User: How does a small helical protein grip a surface where greasy side chains lie among polar groups that water already satisfies? My target is a Tir chaperone protein (CesT) family protein from Verrucomicrobiaceae, possibly a single domain of it, and my design is an 81-residue minibinder.

Target: MNFISPPSTSLREALAVFCDEVGLSVPEPKPNGVYALWLEDHELRFSLQKNAQVILLGVIGRVDDLVARRQTSSQHLLTSCLTLHAARFSKLSGEEILSLEPETDELILWRSLAEQDLSIPTFLQAAEALVNELEFWKNWLTQS

Starting binder: MSKEELAEEAIEIISKVLGISKEDAEEYVRRQRQAFGGAAYFFFALLIKIDEMKKEGVGDDEIPEKLAEYAEEIEEEYLEN

Predicted starting complex, target first:
Amino acid sequence: MNFISPPSTSLREALAVFCDEVGLSVPEPKPNGVYALWLEDHELRFSLQKNAQVILLGVIGRVDDLVARRQTSSQHLLTSCLTLHAARFSKLSGEEILSLEPETDELILWRSLAEQDLSIPTFLQAAEALVNELEFWKNWLTQS
Amino acid sequence: MSKEELAEEAIEIISKVLGISKEDAEEYVRRQRQAFGGAAYFFFALLIKIDEMKKEGVGDDEIPEKLAEYAEEIEEEYLEN
Repeated sequence: MNFISPPSTSLREALAVFCDEVGLSVPEPKPNGVYALWLEDHELRFSLQKNAQVILLGVIGRVDDLVARRQTSSQHLLTSCLTLHAARFSKLSGEEILSLEPETDELILWRSLAEQDLSIPTFLQAAEALVNELEFWKNWLTQS
Repeated sequence: MSKEELAEEAIEIISKVLGISKEDAEEYVRRQRQAFGGAAYFFFALLIKIDEMKKEGVGDDEIPEKLAEYAEEIEEEYLEN
């Protein structure tokens, strides 16, 4: 009997299920292959990279907007965020990484999922975890 | 510790915590350095401190407060200007 590995789900197929679950249509990918969509007030981006990694990314907010809102400096904002991220790092169930998008000056969360591990359940779990983490960060950063 | 030493230690810790290869942890560290500049080393120092506290037997419930105290102590070292 030959071993037949089950085929992995494509990013588009997994995204279609996610969009259906949350009441959205699958967007057309941008020319660079990125799928971008809005779930409520969350901007989400999904892509397959050349190294066979699926990237899930969410936008927390623009640094200059957050600096103004919190009446702080960009450096103090960033060190505050990195301190909280470090404190939560060893307890995170997901693998979301806090980062900064330099071209847009956006504070972002992202994670990767190997294409070979991409399935409907693993994608939905990763997407849900990303959205939950975005909600945490936005709520924390908007508190006064 | 030097910036190179912080990055090297952080790679080991990140690989362990996230369960990823050292190669992938190196890429993570590289991306953090590009995104955050000097503040990346602040984050690496915090990860190293957490690892040290765990090795010393500090309970998980005490780590956040002790980390916050440490973060305040070293923040000035890593602030730009």

Reply: It has to cover nonpolar surface without leaving polar groups buried and unpaired. This site spans helices and strands, mixing leucines, alanines and aromatic rings with threonines, serines and histidines. All structures and binding outcomes here are computed, not measured. Each candidate is compared with the reference, the best design so far, beginning with your starting binder.

User: Suppose the binder carries R31E and L47Y. Does it become a poorer binder?

Reply: Yes, it is predicted to be far poorer. In the reference, Arg31 in helix 2 lies against target Trp110, and Leu47 in helix 3 covers target Ala86 and Phe89. The candidate has no reliable placement, so its contacts are unknown. The reversed charge, the bulkier ring or both could be responsible.

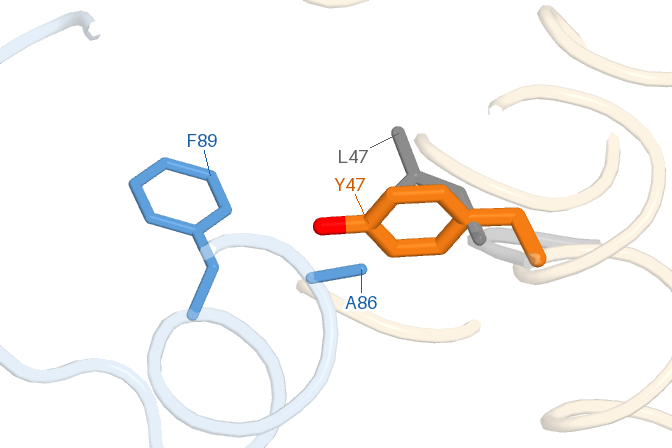
L47Y beside target Ala86 and Phe89, with the old side chain gray, the new one orange and target residues blue. Here and below, any dashes link polar atoms that lie close in one sampled model; the text goes by what most predictions agree on, which may be fewer bonds.

User: Is A35L with L47I an upgrade?

Reply: No, a large predicted downgrade. In binder helix 2, Leu35 keeps alanine's contact with target Leu100 and adds Pro102. Binder Ile47, however, only grazes target Ala86 and loses Phe89. Isoleucine branches closer to the backbone than leucine, so shape may matter here, though neither mutation is tested alone.

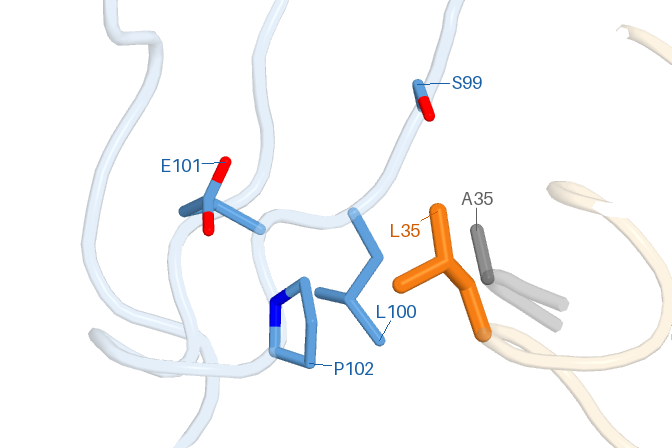
A35L with target Ser99, Leu100, Glu101 and Pro102.

User: Would dropping F36D with F42L from the panel mean missing a better binder?

Reply: No, predicted binding declines sharply. Binder Phe36, in helix 2, nestles among target Leu78, Leu82, Leu98, Ser99 and Leu100, while binder Phe42, in helix 3, meets target Thr79 and Leu82. No convincing complex emerges for the candidate. Burying a charged aspartate among leucines is probably costly.

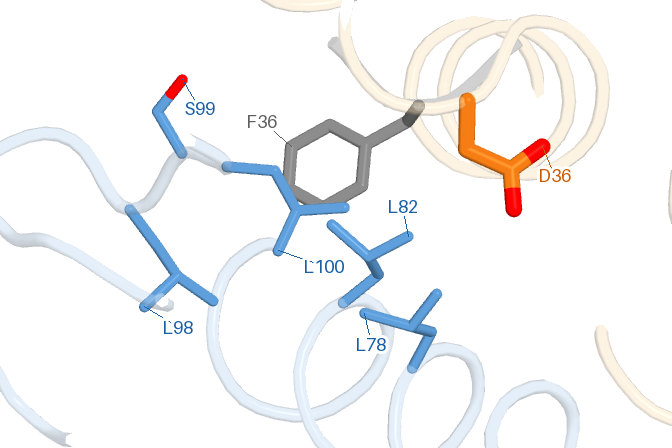
F36D with target Leu78, Leu82, Leu98 and Leu100.

User: Should the candidate with Q32L and E76D bind worse than the reference?

Reply: No, it is predicted to bind better, and it becomes the reference. Binder Gln32, in helix 2, hydrogen-bonds to the backbone of target Leu98, whereas Leu32 only brushes that residue. Binder position 76, in helix 4, has no lasting target contact with either side chain. The contacts don't explain the gain, but both mutations carry forward.

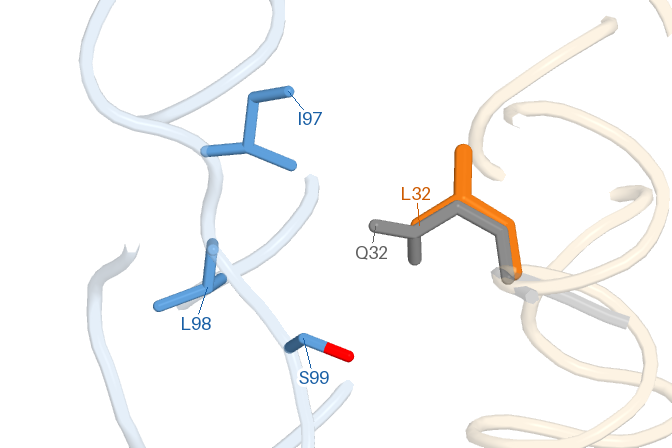
Q32L with target Ile97, Leu98 and Ser99.

User: Predict the consequence of Q34E with A39L for target engagement.

Reply: Probably stronger engagement, so both mutations join the reference. In binder helix 3, Ala39 hardly reaches target Leu82, but Leu39 rests against target Leu78 and Thr79. Binder Ala71 also gains contact with target Thr83. Binder position 34, in helix 2, stays off the interface. Covering more nonpolar surface with leucine is the likelier explanation, although the added charge may contribute.

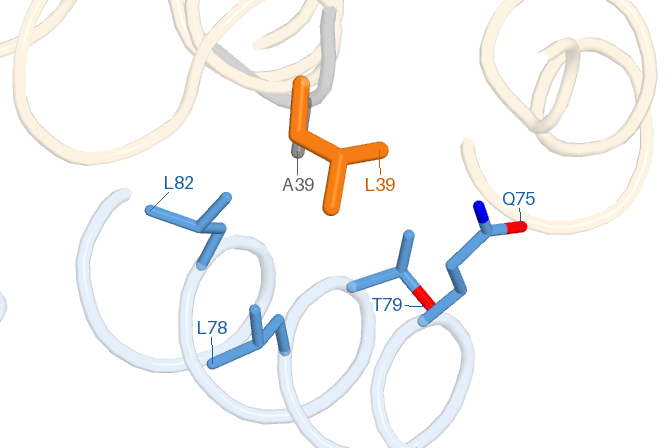
A39L with target Gln75, Leu78, Thr79 and Leu82.

User: Would L47R with L79E be a step backward?

Reply: Yes, modelled binding worsens greatly. Binder Arg47 gives up leucine's contacts with target Ala86 and Phe89, and Glu79, in a binder loop, loses target Gln75. The binder shifts, parting its Phe36 from target Leu98 and breaking the hydrogen bond from its Lys54 to target Ser90. A charge probably suits the nonpolar patch opposite binder position 47 poorly.

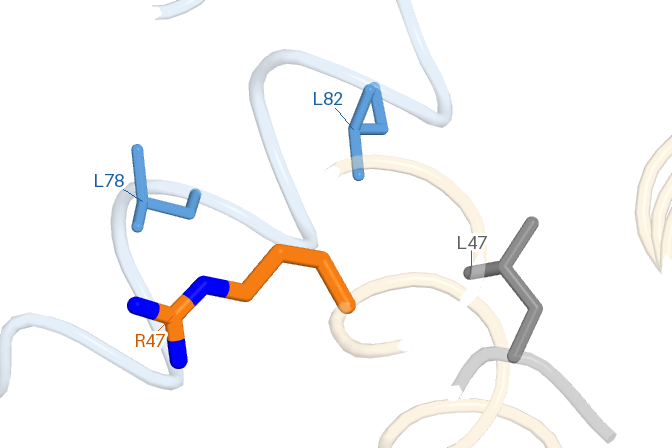
L47R with target Leu78 and Leu82, the old binder overlaid on the new pose.

User: Suppose E26R and F36P are present. Is the binder poorer for it?

Reply: Yes, far poorer in the prediction. Binder Glu26, in helix 2, has no regular target contact, while Phe36 in the current reference touches target Leu82, Leu98, Ser99 and Leu100. The candidate cannot be placed with confidence. Proline removes the aromatic ring and a backbone hydrogen-bond donor, so both packing and helix may suffer.

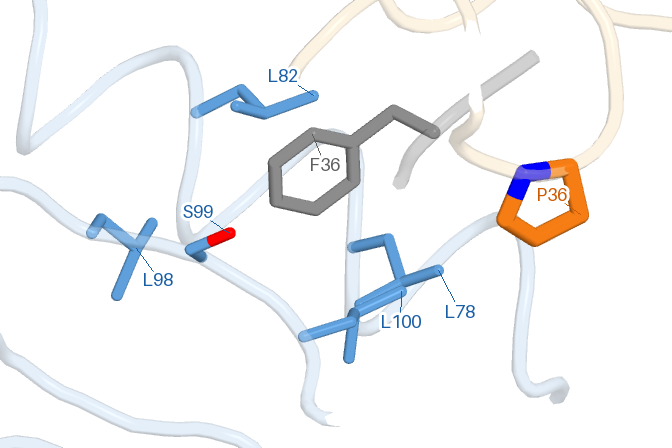
F36P overlaid on the earlier pose, with target Leu82, Leu98 and Leu100.

User: Does F36Y with K54L count as an upgrade?

Reply: No, a steep computed downgrade. The binder sits differently, with its Tyr36 against target Leu100 and Pro102 and hydrogen-bonded to target Asp105. In binder helix 3, Leu54 loses lysine's bond to target Ser90 and finds no replacement. The tyrosine hydroxyl may favor a polar partner over the target's leucines, but the lost bond could also matter.

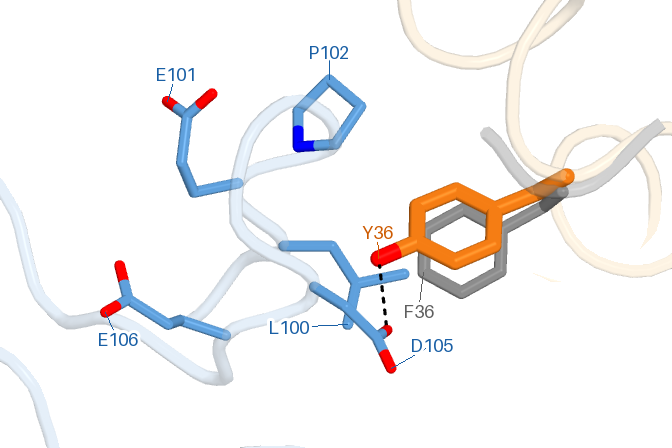
F36Y with target Leu100, Pro102 and Asp105, the old binder overlaid on the new pose.

User: If I leave out F36P with E72D, do I miss a better binder?

Reply: No, expected binding falls heavily. Binder Glu72, in helix 4, has no stable target contact to lose, and again there is no dependable complex. Two proline candidates with different accompanying mutations fare alike, which points to the removal of binder Phe36 from the target's leucine cluster.

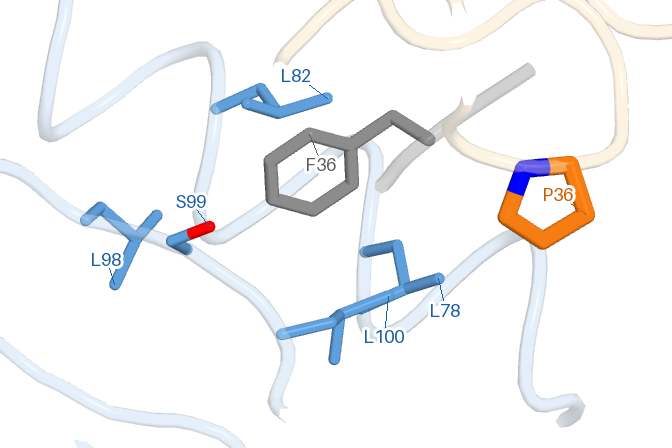
F36P superimposed on the earlier pose, near target Leu78, Leu82, Leu98 and Leu100.

User: Should L18Y with L67Y bind worse than the reference?

Reply: Yes, it is predicted to bind worse. In binder helix 1, Tyr18 keeps target Phe89 and trades Gly94 for Glu95 and Ile97. In binder helix 4, Tyr67 keeps target Ala87 and trades Ala86 for Thr83, hydrogen-bonding to its backbone. Binder Tyr28 exchanges target Phe89 for Trp110, and binder Ala71 loses target Thr83. The larger rings may gain their contacts at their neighbors' expense.

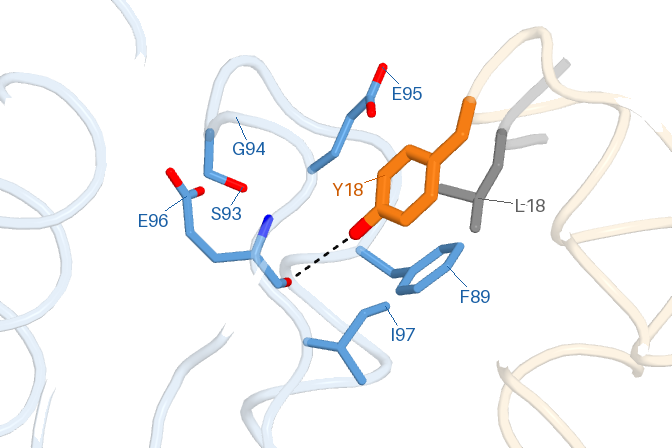
L18Y with target Phe89, Gly94, Glu95 and Ile97.

User: What do you predict L67V with L79A does to target engagement?

Reply: Probably little changes, and the reference stays. Binder Leu67 covers target Ala86 and Ala87, whereas Val67 just skims target Thr83. Binder Ala79 keeps only a trace of leucine's contact with target Gln75. Shortening both without a clear cost suggests that these two leucines contribute little.

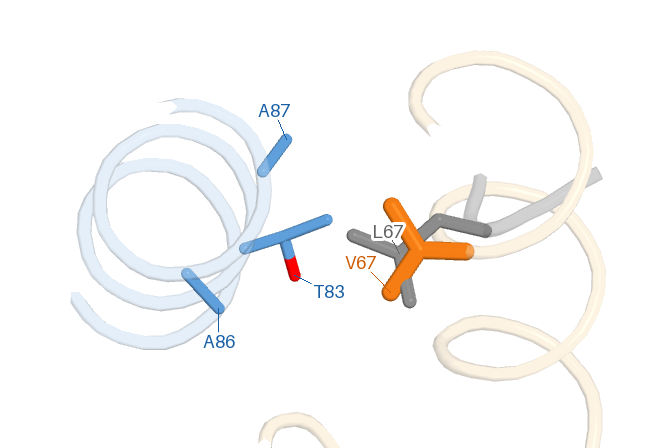
L67V with target Thr83, Ala86 and Ala87.

User: Would L39N with L46V set this binder back?

Reply: Yes, a long way, by the prediction. Binder Asn39 hydrogen-bonds to target Gln75 instead of covering Leu78 and Thr79. In binder helix 3, Val46 keeps target Ala86 but loses Thr83, and binder Leu67 slips off target Ala86. The polar bond apparently fails to repay the lost packing.

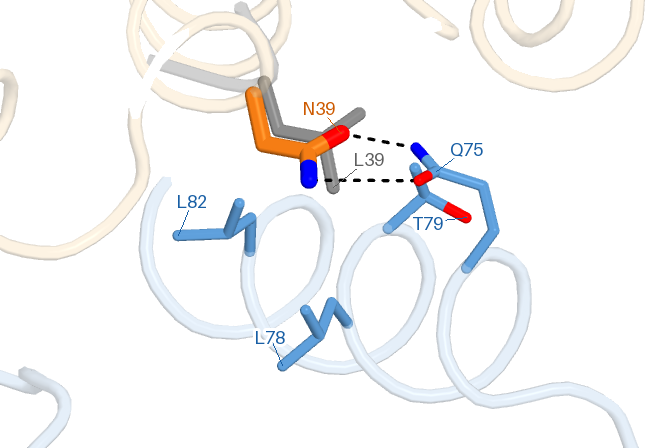
L39N with target Gln75, Leu78, Thr79 and Leu82.

User: Suppose it has A35Q and L46M. Does it bind more poorly?

Reply: Yes, predicted binding is poorer. Binder Ala35 lightly touches target Ser99 and Leu100, and Gln35 forms a hydrogen bond to that serine. Binder Met46 holds target Thr83, but both it and binder Leu67 lose target Ala86. Flexible methionine may fit this helix surface less snugly than leucine.

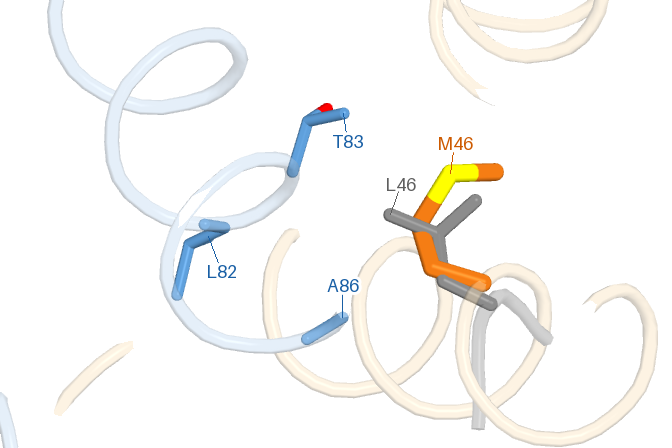
L46M with target Leu82, Thr83 and Ala86.

User: Is F43V with E75Q an upgrade?

Reply: No, a major predicted downgrade. Binder Phe43, in helix 3, spans target Leu82, His85, Ala86 and Phe89, of which valine reaches only Leu82. In binder helix 4, Gln75 loses glutamate's hydrogen bond to target His76 and merely grazes Thr79. Binder Leu39 gains target Leu82, but binder Lys54 releases target Ser90. Losing the ring's broad coverage plausibly accounts for much of the decline.

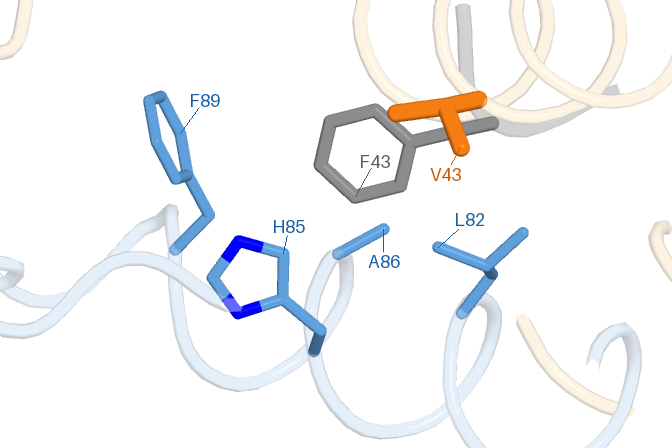
F43V with target Leu82, His85, Ala86 and Phe89.

User: Would setting aside F42H with L46F cost me a better binder?

Reply: No, modelled binding declines. Binder His42 loses phenylalanine's contacts with target Thr79 and Leu82. Binder Phe46 takes these over, keeping target Thr83 but leaving Ala86. The binder shifts, its Leu67 losing target Ala86 and Ala87 and its Ala71 losing target Thr83. The new ring seems an incomplete substitute for the original pair.

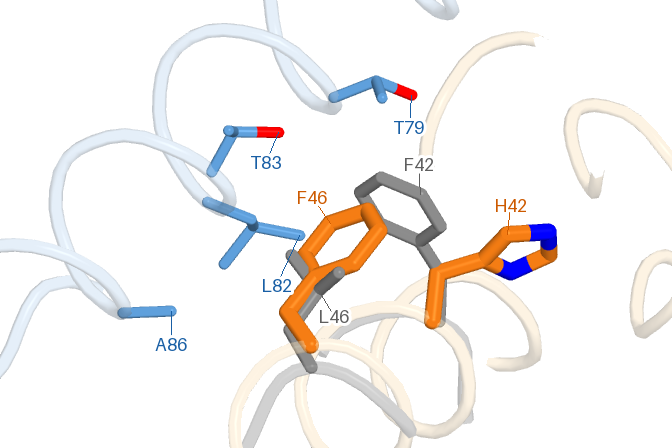
L46F and F42H with target Thr79, Leu82, Thr83 and Ala86.

User: Should I expect K54I with L79F to bind worse than the reference?

Reply: Yes, far worse in the prediction. The binder adopts another orientation, with its Ile54 faintly touching target Lys91 and its Phe79 meeting target Gln75 as leucine does. Isoleucine cannot make lysine's hydrogen bond to target Ser90. The K54L candidate also sits differently, so that bond may help position the binder, though neither candidate isolates it.

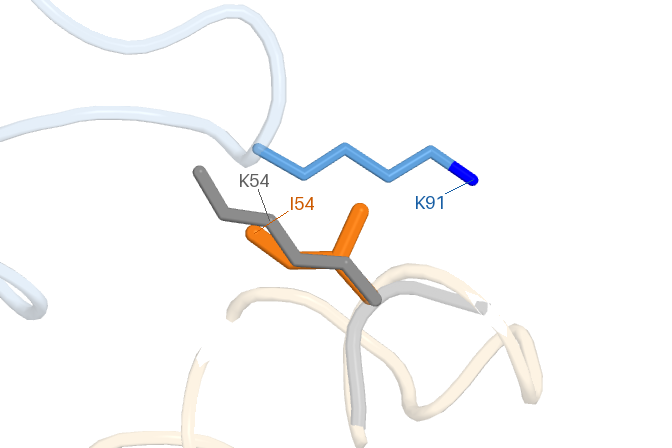
K54I with target Lys91, the old binder overlaid on the new pose.

User: Predict how Y28A with L46I affects engagement.

Reply: Probably much weaker engagement. Binder Tyr28, in helix 2, lies against target Phe89 and Ile97, while alanine scarcely reaches Ile97. Binder Ile46, like valine, keeps target Ala86 but loses Thr83. Binder Lys54 and Leu67 also lose their target partners, suggesting that the loosening spreads beyond the mutated positions.

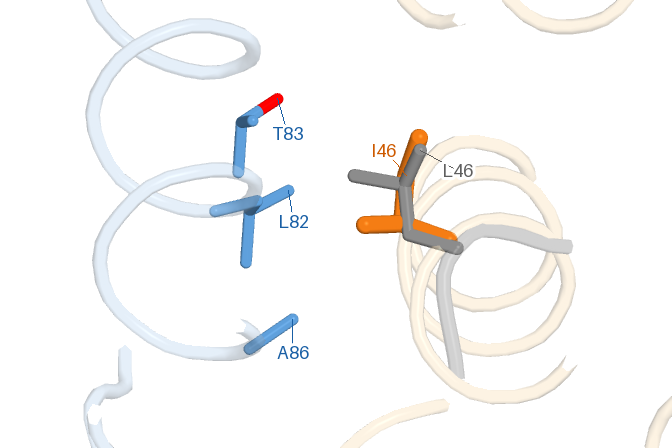
L46I with target Leu82, Thr83 and Ala86.

User: Is F43Y with L46S a step backward?

Reply: Yes, computed binding worsens severely. Binder Tyr43 retains target Leu82, His85 and Ala86 but loses Phe89. Binder Ser46 leaves target Thr83 and only brushes Ala86, and binder Tyr28, Leu67 and Ala71 lose packing too. Both mutations put hydroxyls on a nonpolar face, where shedding water is probably costly.

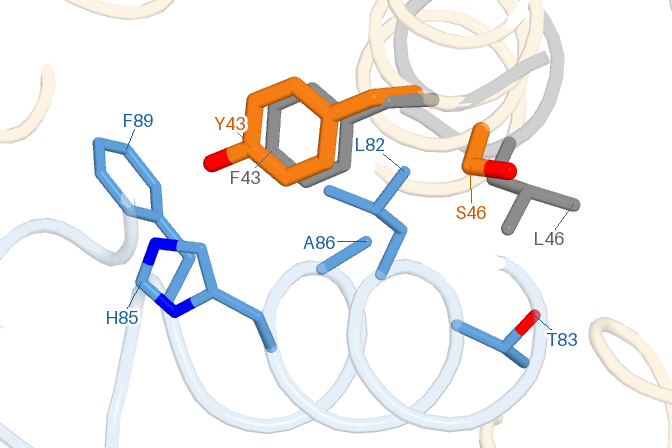
F43Y and L46S with target Leu82, Thr83, His85, Ala86 and Phe89.

User: Suppose L18M and F36A are present. Is this a poorer binder?

Reply: Yes, it is expected to be much poorer. Binder Met18 keeps target Phe89 but loses Gly94. Of phenylalanine's contacts, binder Ala36 retains only a light touch on target Leu100. Binder Val17 loses target Ser90, binder Arg31 loses target Trp110, and binder Tyr28 swaps target Phe89 for Trp110. Alanine probably leaves the space among the target's leucines unfilled.

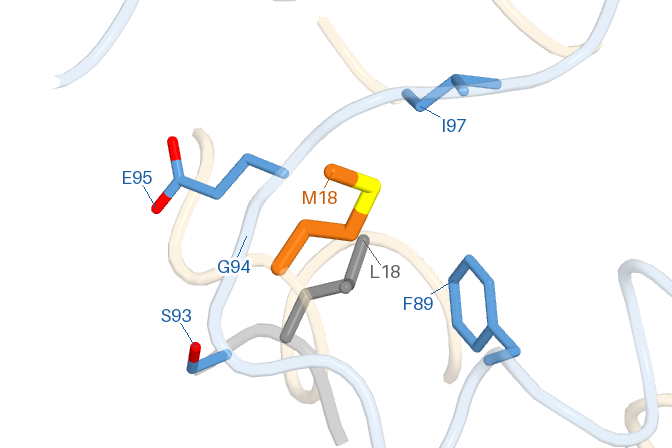
L18M with target Phe89, Ser93, Gly94, Glu95 and Ile97.

User: Which design comes out best overall?

Reply: The one carrying Q32L, Q34E, A39L and E76D. It is predicted to bind far better than the starting binder, and its interface is modelled with confidence.

Final binder: MSKEELAEEAIEIISKVLGISKEDAEEYVRRLREAFGGLAYFFFALLIKIDEMKKEGVGDDEIPEKLAEYAEEIEDEYLEN

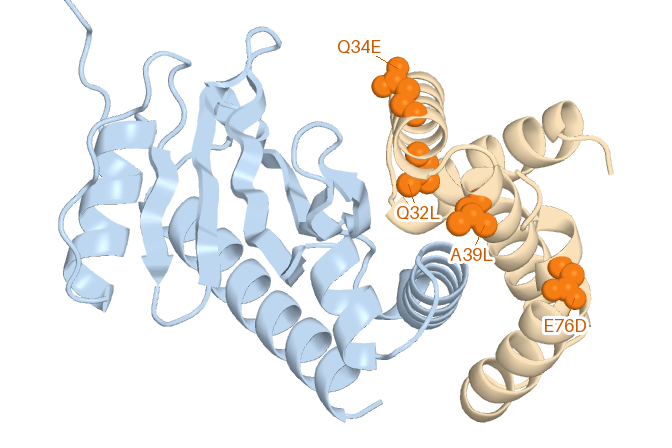
The final complex, with the target pale blue, the binder pale orange and side chains that differ from the start as orange spheres.

User: What does this target want from a binder?

Reply: The predictions favor a closely fitted nonpolar face, though the mutations come in pairs, so each position's role is an inference. They favor phenylalanine at binder position 36, against target Leu82, Leu98 and Leu100, and at binder positions 42 and 43, along the target helix from Thr79 to Phe89. Leucine suits binder position 39 over target Leu78 and Thr79, and binder positions 46 and 47 around target Ala86. Binder Leu18 and Tyr28 help enclose target Phe89.

Around that face, the favored design has hydrogen bonds from binder Lys54 to target Ser90 and from binder Glu75 to target His76. It also keeps binder Leu32 and Asp76, whose joint benefit is unexplained. Binder positions 67 and 79 tolerate smaller side chains.

The predictions argue against charges, proline or added hydroxyls in the nonpolar face, and against shrinking its rings. Even candidates with similar hydrophobic residues at binder positions 46 or 47 fare worse, as do those that gain a hydrogen bond while giving up established packing.